Side-chain changes in a minibinder against a MerR family regulator

The target was a MerR family transcriptional regulator from Gammaproteobacteria.

Target sequence: MSLLSGVIVENDFSVSFATLCQCCSVSEEQIISMIEYGIIEPLEPHMNVTYWQFSGDCIIRIKTAVRLQQDLGINLAGTALALELLDEIKSLRQQVHSLQRN

Starting minibinder: HRLSKETLREMVRLASEAGKAASALVTFFALLKQKVEEEAGEGDEEAERKVAILEEMIEDGQESQGQTAQEAKDTVEENLQ

A model of the two together, with the target as the first chain:
């Protein structure tokens, strides 16, 4: 699946394992490690690896993870913690904003 | 379009939780900065580069924390009048 449908990058966009590696300039091994640390998750993790598809949101998340590792020299465990905290902040802020509109 | 008491309470609770998460993140980066500084020798340009990035991330986290709290506070005050 091509990223040329970038407008569809919203919630219904998915990408293959190979596309993730290409778009984020990471190896298959790096993707597998990120899955093991819970940084990203395939949409149907029970399937064979060759059929895995990922949410388009994973592209930004992988690039953020790589930047944290490269810029700060932290390992995947520290990267996973930082990303988890960032997710929590974003989710809570979105919930607050949602309540303000009601 | 005033918000209910229950909605205002939940908003305050969520803003408080967001502040705690942001504080944890700032603390994480501050500890990492301390570790980088402790391991660095004088003139270690790579360590200096990492510290600068960490300082920016800490400042961003502190500003984000303040923004969310202020927005929730403003909304509550508008609905108490």
């Amino acid at each position: 699946m091509s990223l040329l449908s970038g407008v569809i990058v919203e919630n219904d966009f998915s990408v293959s394992f190979a596309t993730l590696c290409q778009c984020c300039s990471v190896s298959e091994e790096q993707i597998i490690s990120m899955i093991e640390y819970g940084i990203i998750e395939p949409l149907e993790p029970h399937m064979n690896v060759t059929y895995w598809q990922f949410s388009g949101d994973c592209i930004i998340r992988i690039k953020t993870a790589v930047r944290l590792q490269q810029d700060l020299g932290i390992n995947l465990a520290g990267t996973a913690l930082a990303l988890e905290l960032l997710d929590e902040i974003k989710s809570l802020r979105q919930q607050v904003h949602s309540l303000q509109r009601n | 379009h005033r918000l209910s008491k229950e909605t205002l309470r939940e908003m305050v609770r969520l803003a408080s939780e967001a502040g705690k998460a942001a504080s944890a993140l700032v603390t994480f980066f501050a500890l990492l900065k301390q570790k980088v500084e402790e391991e660095a020798g004088e003139g270690d340009e790579e360590a200096e580069r990492k510290v600068a990035i960490l300082e920016e991330m800490i400042e961003d986290g502190q500003e984000s924390q303040g923004q969310t709290a202020q927005e929730a506070k403003d909304t509550v005050e508008e609905n108490l009048q």

Every structure and binding outcome described here was predicted by computation, and none was measured.

Round 1 tested p.Ala72Val in the binder's second helix, where alanine only grazed target Gln100. Grafting it onto the starting design improved the predicted grip, and this variant became the template, the best design so far and the base for further mutations. The valine brushed target Val96 instead, while binder Thr75 lost its packing against target Gln100. A little more hydrophobic bulk may have suited the space, though such light contact explained little.

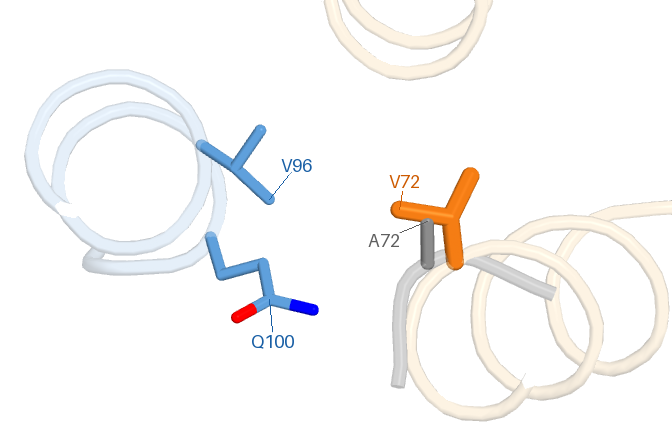
Binder mutation p.Ala72Val is shown with the old side chain in gray, the new one in orange, and target Val96 and Gln100 in blue. In every panel, a dashed line is a polar contact in that particular model; only those that persist from model to model count as bonds in the text.

Round 2 made p.Ser64Tyr in the second helix, replacing a serine hydrogen-bonded to target Arg93. Relative to the template, predicted binding deteriorated. The tyrosine lay against target Ile89 and Arg93, but neither it nor binder Thr68 kept a hydrogen bond to the arginine, and binder Ala22 lost target Ile89. The ring probably disturbed more than it contributed.

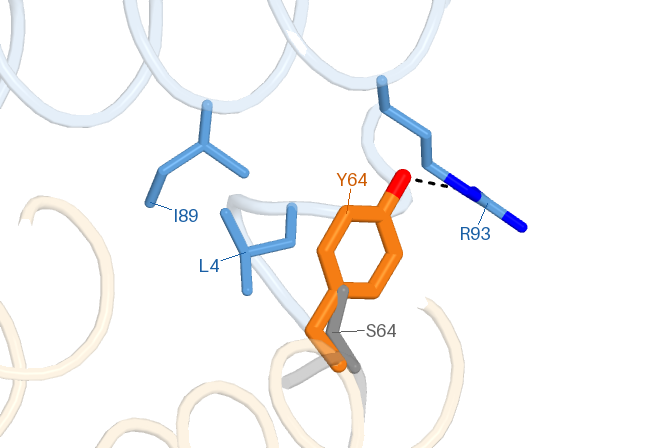
Binder p.Ser64Tyr is shown with target Leu4, Ile89 and Arg93.

In round 3, p.Met11Glu changed a first-helix methionine that rested on target Leu99 and Gln100. With this mutation, binding was expected to be far poorer. The glutamate touched target Val96 and Gln100 and hydrogen-bonded to the latter, and binder Leu25 gained target Ile89. However, position 11 no longer packed against target Leu99, and placing a charge among hydrophobic residues likely cost more than the hydrogen bond repaid.

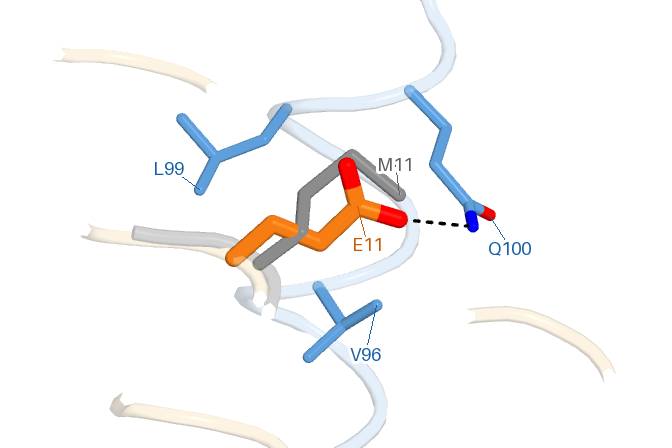
Binder p.Met11Glu is shown with target Val96, Leu99 and Gln100.

Round 4 introduced p.Leu3Gly in the binder's opening loop, where leucine made faint contact with target Leu99. Adding it to the template loosened the modelled grip. Glycine had no lasting contact with the target. The leucine may have offered some hydrophobic cover, or glycine may have left the loop too flexible.

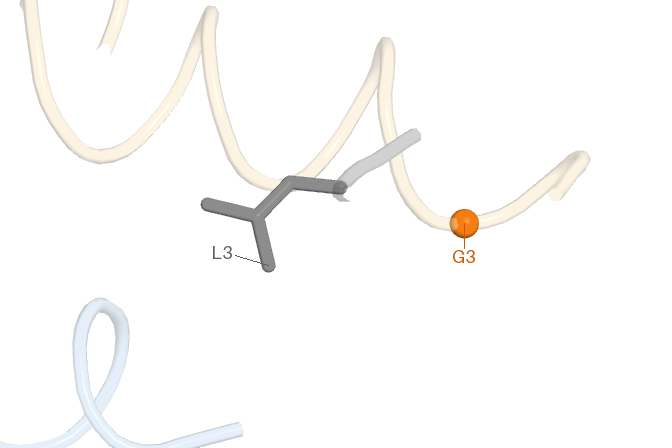
Binder p.Leu3Gly is shown with the old binder laid onto the new pose and no target residue near enough to draw.

Round 5 tried p.Met11Tyr, again replacing the methionine that met target Leu99 and Gln100. Computed binding deteriorated sharply against the template. The binder could not be placed with confidence, so the tyrosine's contacts were uncertain. Taken with the glutamate result, this suggested a site suited to a flexible, nonpolar chain rather than a charge or a broad ring.

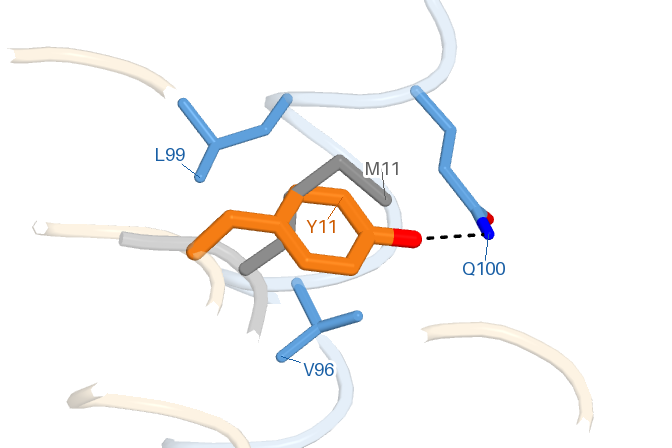
Binder p.Met11Tyr is shown with target Val96, Leu99 and Gln100.

In round 6, p.Ala21Leu enlarged a first-helix residue seated against target Glu88 and Ile89. Binding was predicted to be poorer. Leucine kept both partners, and binder Gln65 gained a hydrogen bond to target Arg93, but binder Ala22, Ala24 and Phe28 lost target Ile89, Leu85 and Leu81, respectively. The larger side chain probably propped the helices apart where alanine had let them meet.

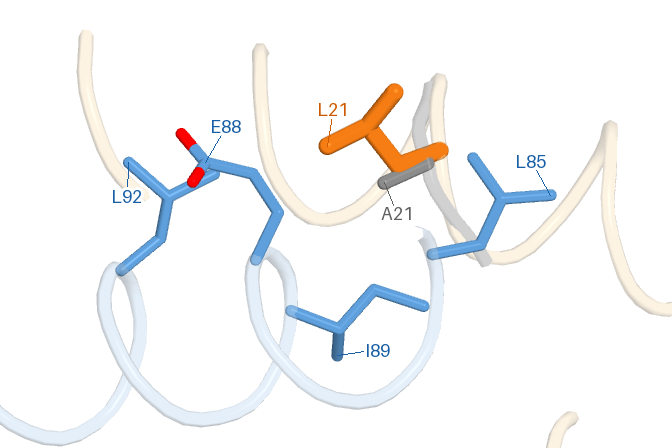
Binder p.Ala21Leu is shown with target Leu85, Glu88, Ile89 and Leu92.

Round 7 made p.Lys50Gln in the second helix, where lysine leaned on target Leu72. The graft left the predicted grip about the same, and the template was retained. Glutamine only skimmed target Asp71, Leu72 and Gly73, and binder Ser64 lost its hydrogen bond to target Arg93. The lysine's positive charge therefore seemed dispensable.

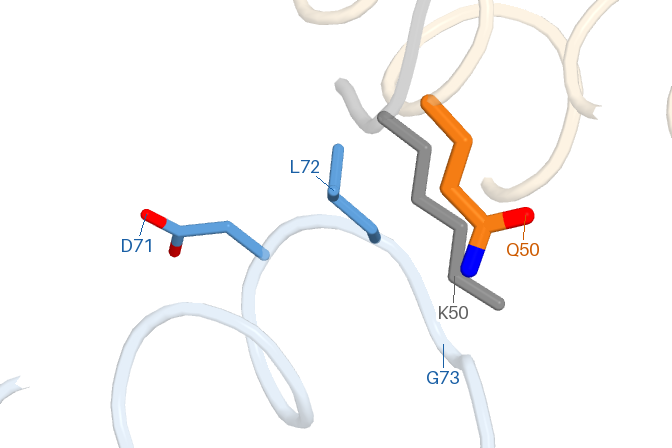
Binder p.Lys50Gln is shown with target Asp71, Leu72 and Gly73.

Round 8 tested p.Met57Gln at another second-helix position lying against target Leu72. Relative to the template, predicted binding improved, and the mutation was carried forward. Glutamine hydrogen-bonded to the backbone of target Met1 and packed against target Leu3, while binder Leu25 gained target Ile89 and binder Phe28 gained target Ala82. Loops often leave backbone groups free to pair, so the amide plausibly secured the target's N-terminal loop in a way methionine could not.

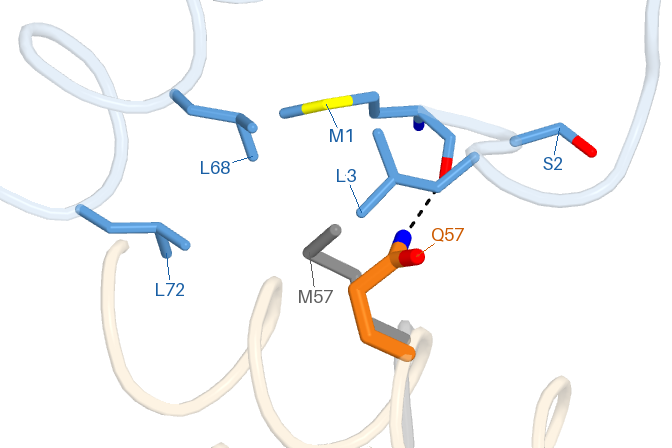
Binder p.Met57Gln is shown with target Met1, Ser2, Leu3, Leu68 and Leu72.

Round 9 applied p.Ser64Tyr to the updated template, whose serine hydrogen-bonded to target Arg93. Binding was again expected to be poorer. Tyrosine packed against target Ile89 and Arg93 and this time hydrogen-bonded to the backbone of that isoleucine. In both backgrounds, a small polar partner for the arginine appeared to be worth more than added contact surface.

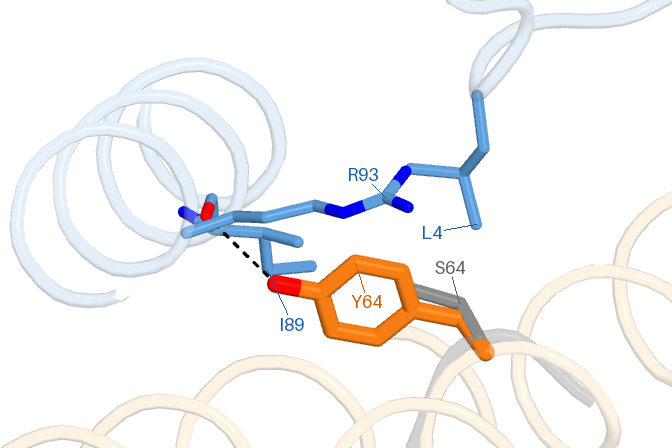
Binder p.Ser64Tyr is shown beside target Leu4, Ile89 and Arg93.

In round 10, p.Ile53Met replaced a second-helix isoleucine that touched target Leu72. Grafting it in left the modelled grip essentially unchanged, so it was not kept. Methionine shifted onto target Asp71. Binder Phe29 gained target Leu72 and binder Thr68 gained target Val96, while binder Leu25 lost target Ile89, changes that may have cancelled out.

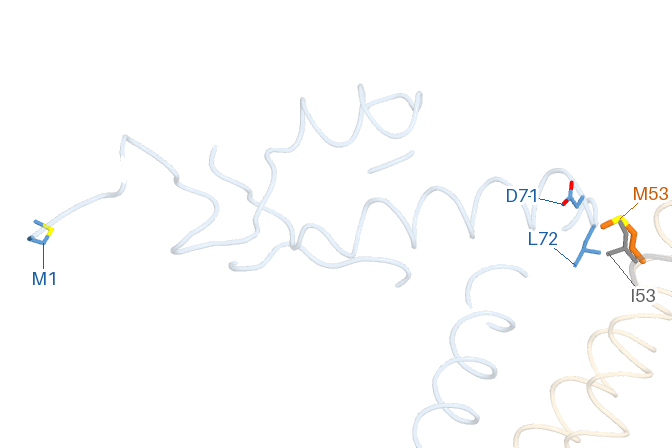
Binder p.Ile53Met is shown with target Met1, Asp71 and Leu72.

Round 11 introduced p.Leu32Val in the first helix, where leucine sat against target Ile74. Computed binding improved over the template, and the variant took its place. Valine kept the contact with target Ile74, which binder Phe28 now also reached. The shorter hydrophobic side chain probably made room for this target loop to settle against the aromatic ring.

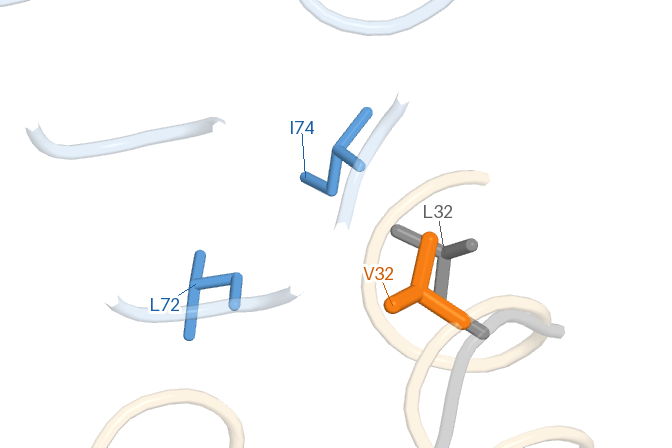
Binder p.Leu32Val is shown with target Leu72 and Ile74.

Round 12 made p.Ala18Met at a first-helix alanine resting on target Leu92. With methionine there, binding was predicted to be poorer. The new side chain reached target Ile89, Leu92 and Arg93, while binder Ala22 lost target Ile89. As at binder position 21, extra bulk seemed to crowd an already close fit.

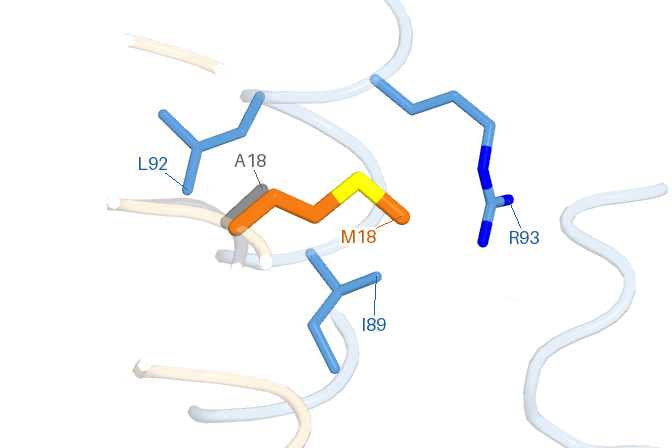
Binder p.Ala18Met is shown with target Ile89, Leu92 and Arg93.

In round 13, p.Phe29Leu replaced a first-helix ring that lightly touched target Leu72, Ile74 and Ala82. Grafting it onto the template greatly loosened the predicted grip. Leucine grazed only target Leu72. Binder Phe28 lost target Ala82 and binder Ile53 lost target Leu72, although binder Ser64 gained a backbone hydrogen bond to target Arg93. The ring may have braced its neighbours, giving it more influence than its light contacts implied.

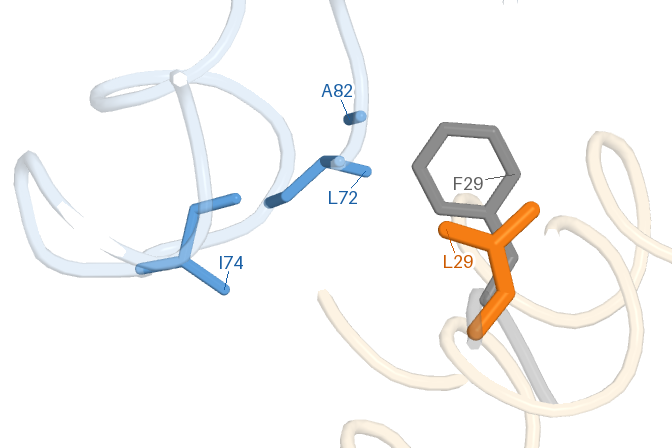
Binder p.Phe29Leu is shown with target Leu72, Ile74 and Ala82.

Round 14 tried p.Lys50Thr at the lysine lying against target Leu72. Relative to the template, modelled binding deteriorated. Threonine still met target Leu72, and binder Phe29 joined it there, so the contacts did not explain the decline. Since glutamine had been tolerated, the cause was perhaps threonine's branching near the backbone, which tends to disfavor a helix.

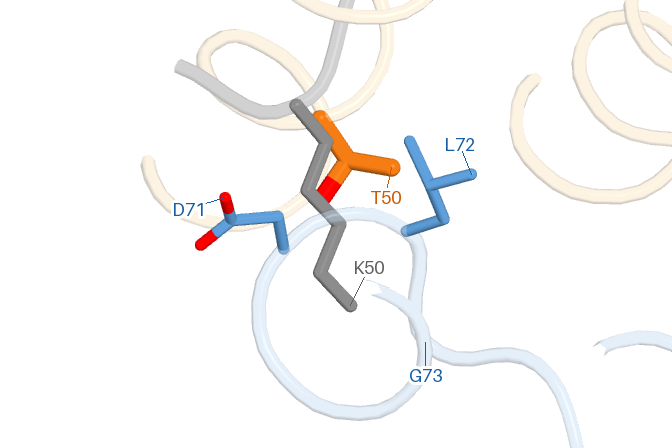
Binder p.Lys50Thr is shown with target Asp71, Leu72 and Gly73.

Round 15 tested p.Val72Leu at the binder valine that brushed target Val96. With this change, binding was expected to be far poorer. The leucine grazed target Gln100 instead, and binder Phe29 gained target Leu72. These small shifts hardly accounted for so large a drop, but valine's advantage over both alanine and leucine suggested a narrow preference for size and shape.

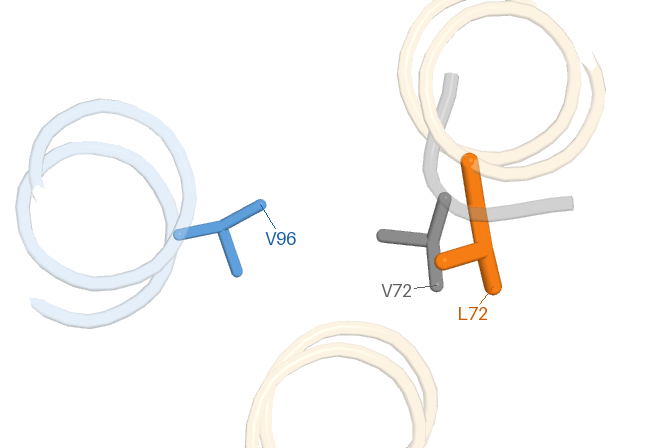
Binder p.Val72Leu is shown with target Val96.

In round 16, p.Glu10Pro altered a first-helix glutamate that lay on target Leu99. Adding it to the template loosened the computed grip. Proline kept the same contact, so the likelier cause lay in the backbone. Proline lacks the amide hydrogen used in helical hydrogen bonding and may have strained this stretch.

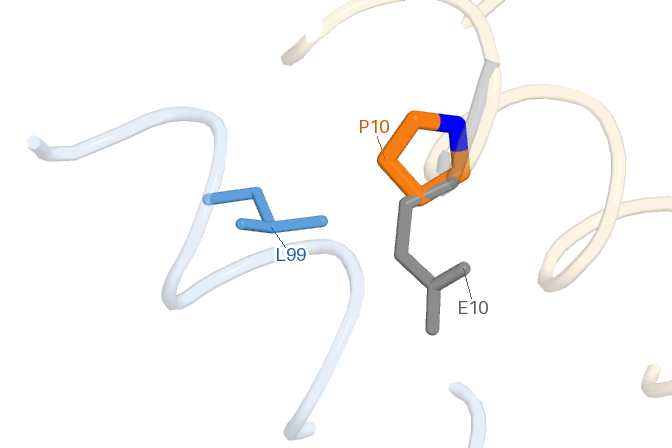
Binder p.Glu10Pro is shown with target Leu99.

Round 17 introduced p.Gly61Ile in the second helix, where glycine had no persistent contact with the target. Predicted binding improved, and the mutation joined the template. Isoleucine packed against target Leu4 and binder Phe29 gained target Ala82, although binder Ala22 and Leu25 both lost target Ile89. The new hydrophobic contact with the N-terminal loop likely outweighed those losses, and replacing glycine may also have steadied the helix.

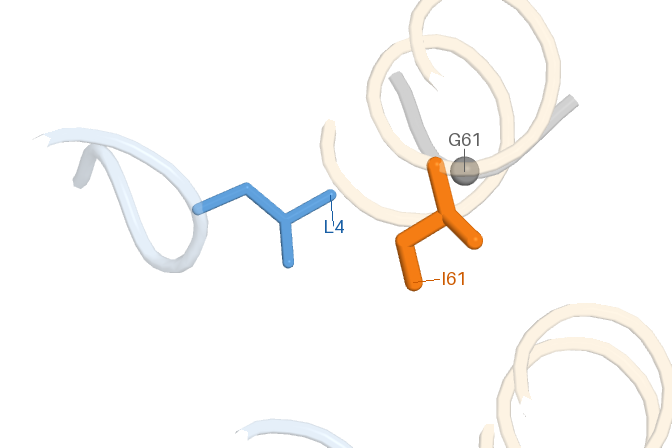
Binder p.Gly61Ile is shown with target Leu4.

Round 18 made p.Val12Ile at a first-helix valine with no consistent partner on the target. Binding was predicted to be comparable, and the template stood. Isoleucine found no regular partner either, which fitted a conservative change away from the interface.

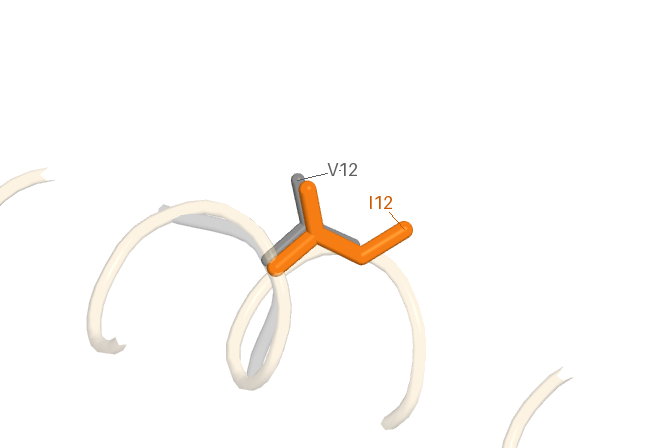
Binder p.Val12Ile is shown with no target residue near enough to draw.

The best design overall was the template from round 17, carrying p.Leu32Val, p.Met57Gln, p.Gly61Ile and p.Ala72Val. It was predicted to bind far better than the starting design, and its interface was modelled with confidence.

Best design: HRLSKETLREMVRLASEAGKAASALVTFFALVKQKVEEEAGEGDEEAERKVAILEEQIEDIQESQGQTAQEVKDTVEENLQ

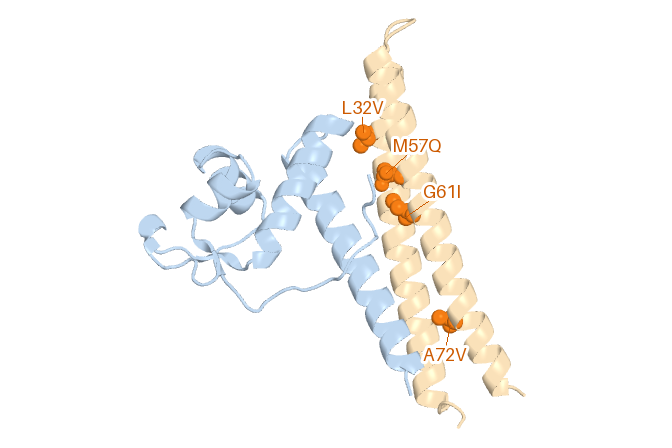
The whole final complex is shown with the target in pale blue, the binder in pale orange, and the side chains that differ from the start as orange spheres.

The predictions favored a largely hydrophobic first-helix face, with binder Met11, Leu14, Leu25 and Phe28 laid along the target helix between Gly78 and Gln100. On that face they preferred flexible methionine at position 11, small alanines at 18 and 21, an aromatic ring at 29, and a compact valine at 32 beside target Ile74.

On the binder's second helix, they favored an amide at 57 for the backbone of target Met1, a hydrophobic side chain at 61 for target Leu4, a small hydrogen-bonding residue at 64 for target Arg93, and valine at 72. Binder Lys50, Ile53 and Leu54 covered target Leu72, with glutamine tolerated at 50 and methionine at 53. Binder Glu71 and Thr75, which were never varied, hydrogen-bonded to target His97 and Gln100, respectively. The binder changes to avoid, according to the predictions, were a negative charge or a ring at 11, added bulk at 18, 21 or 64, leucine at 29 or 72, glycine at 3, proline at 10, and threonine at 50.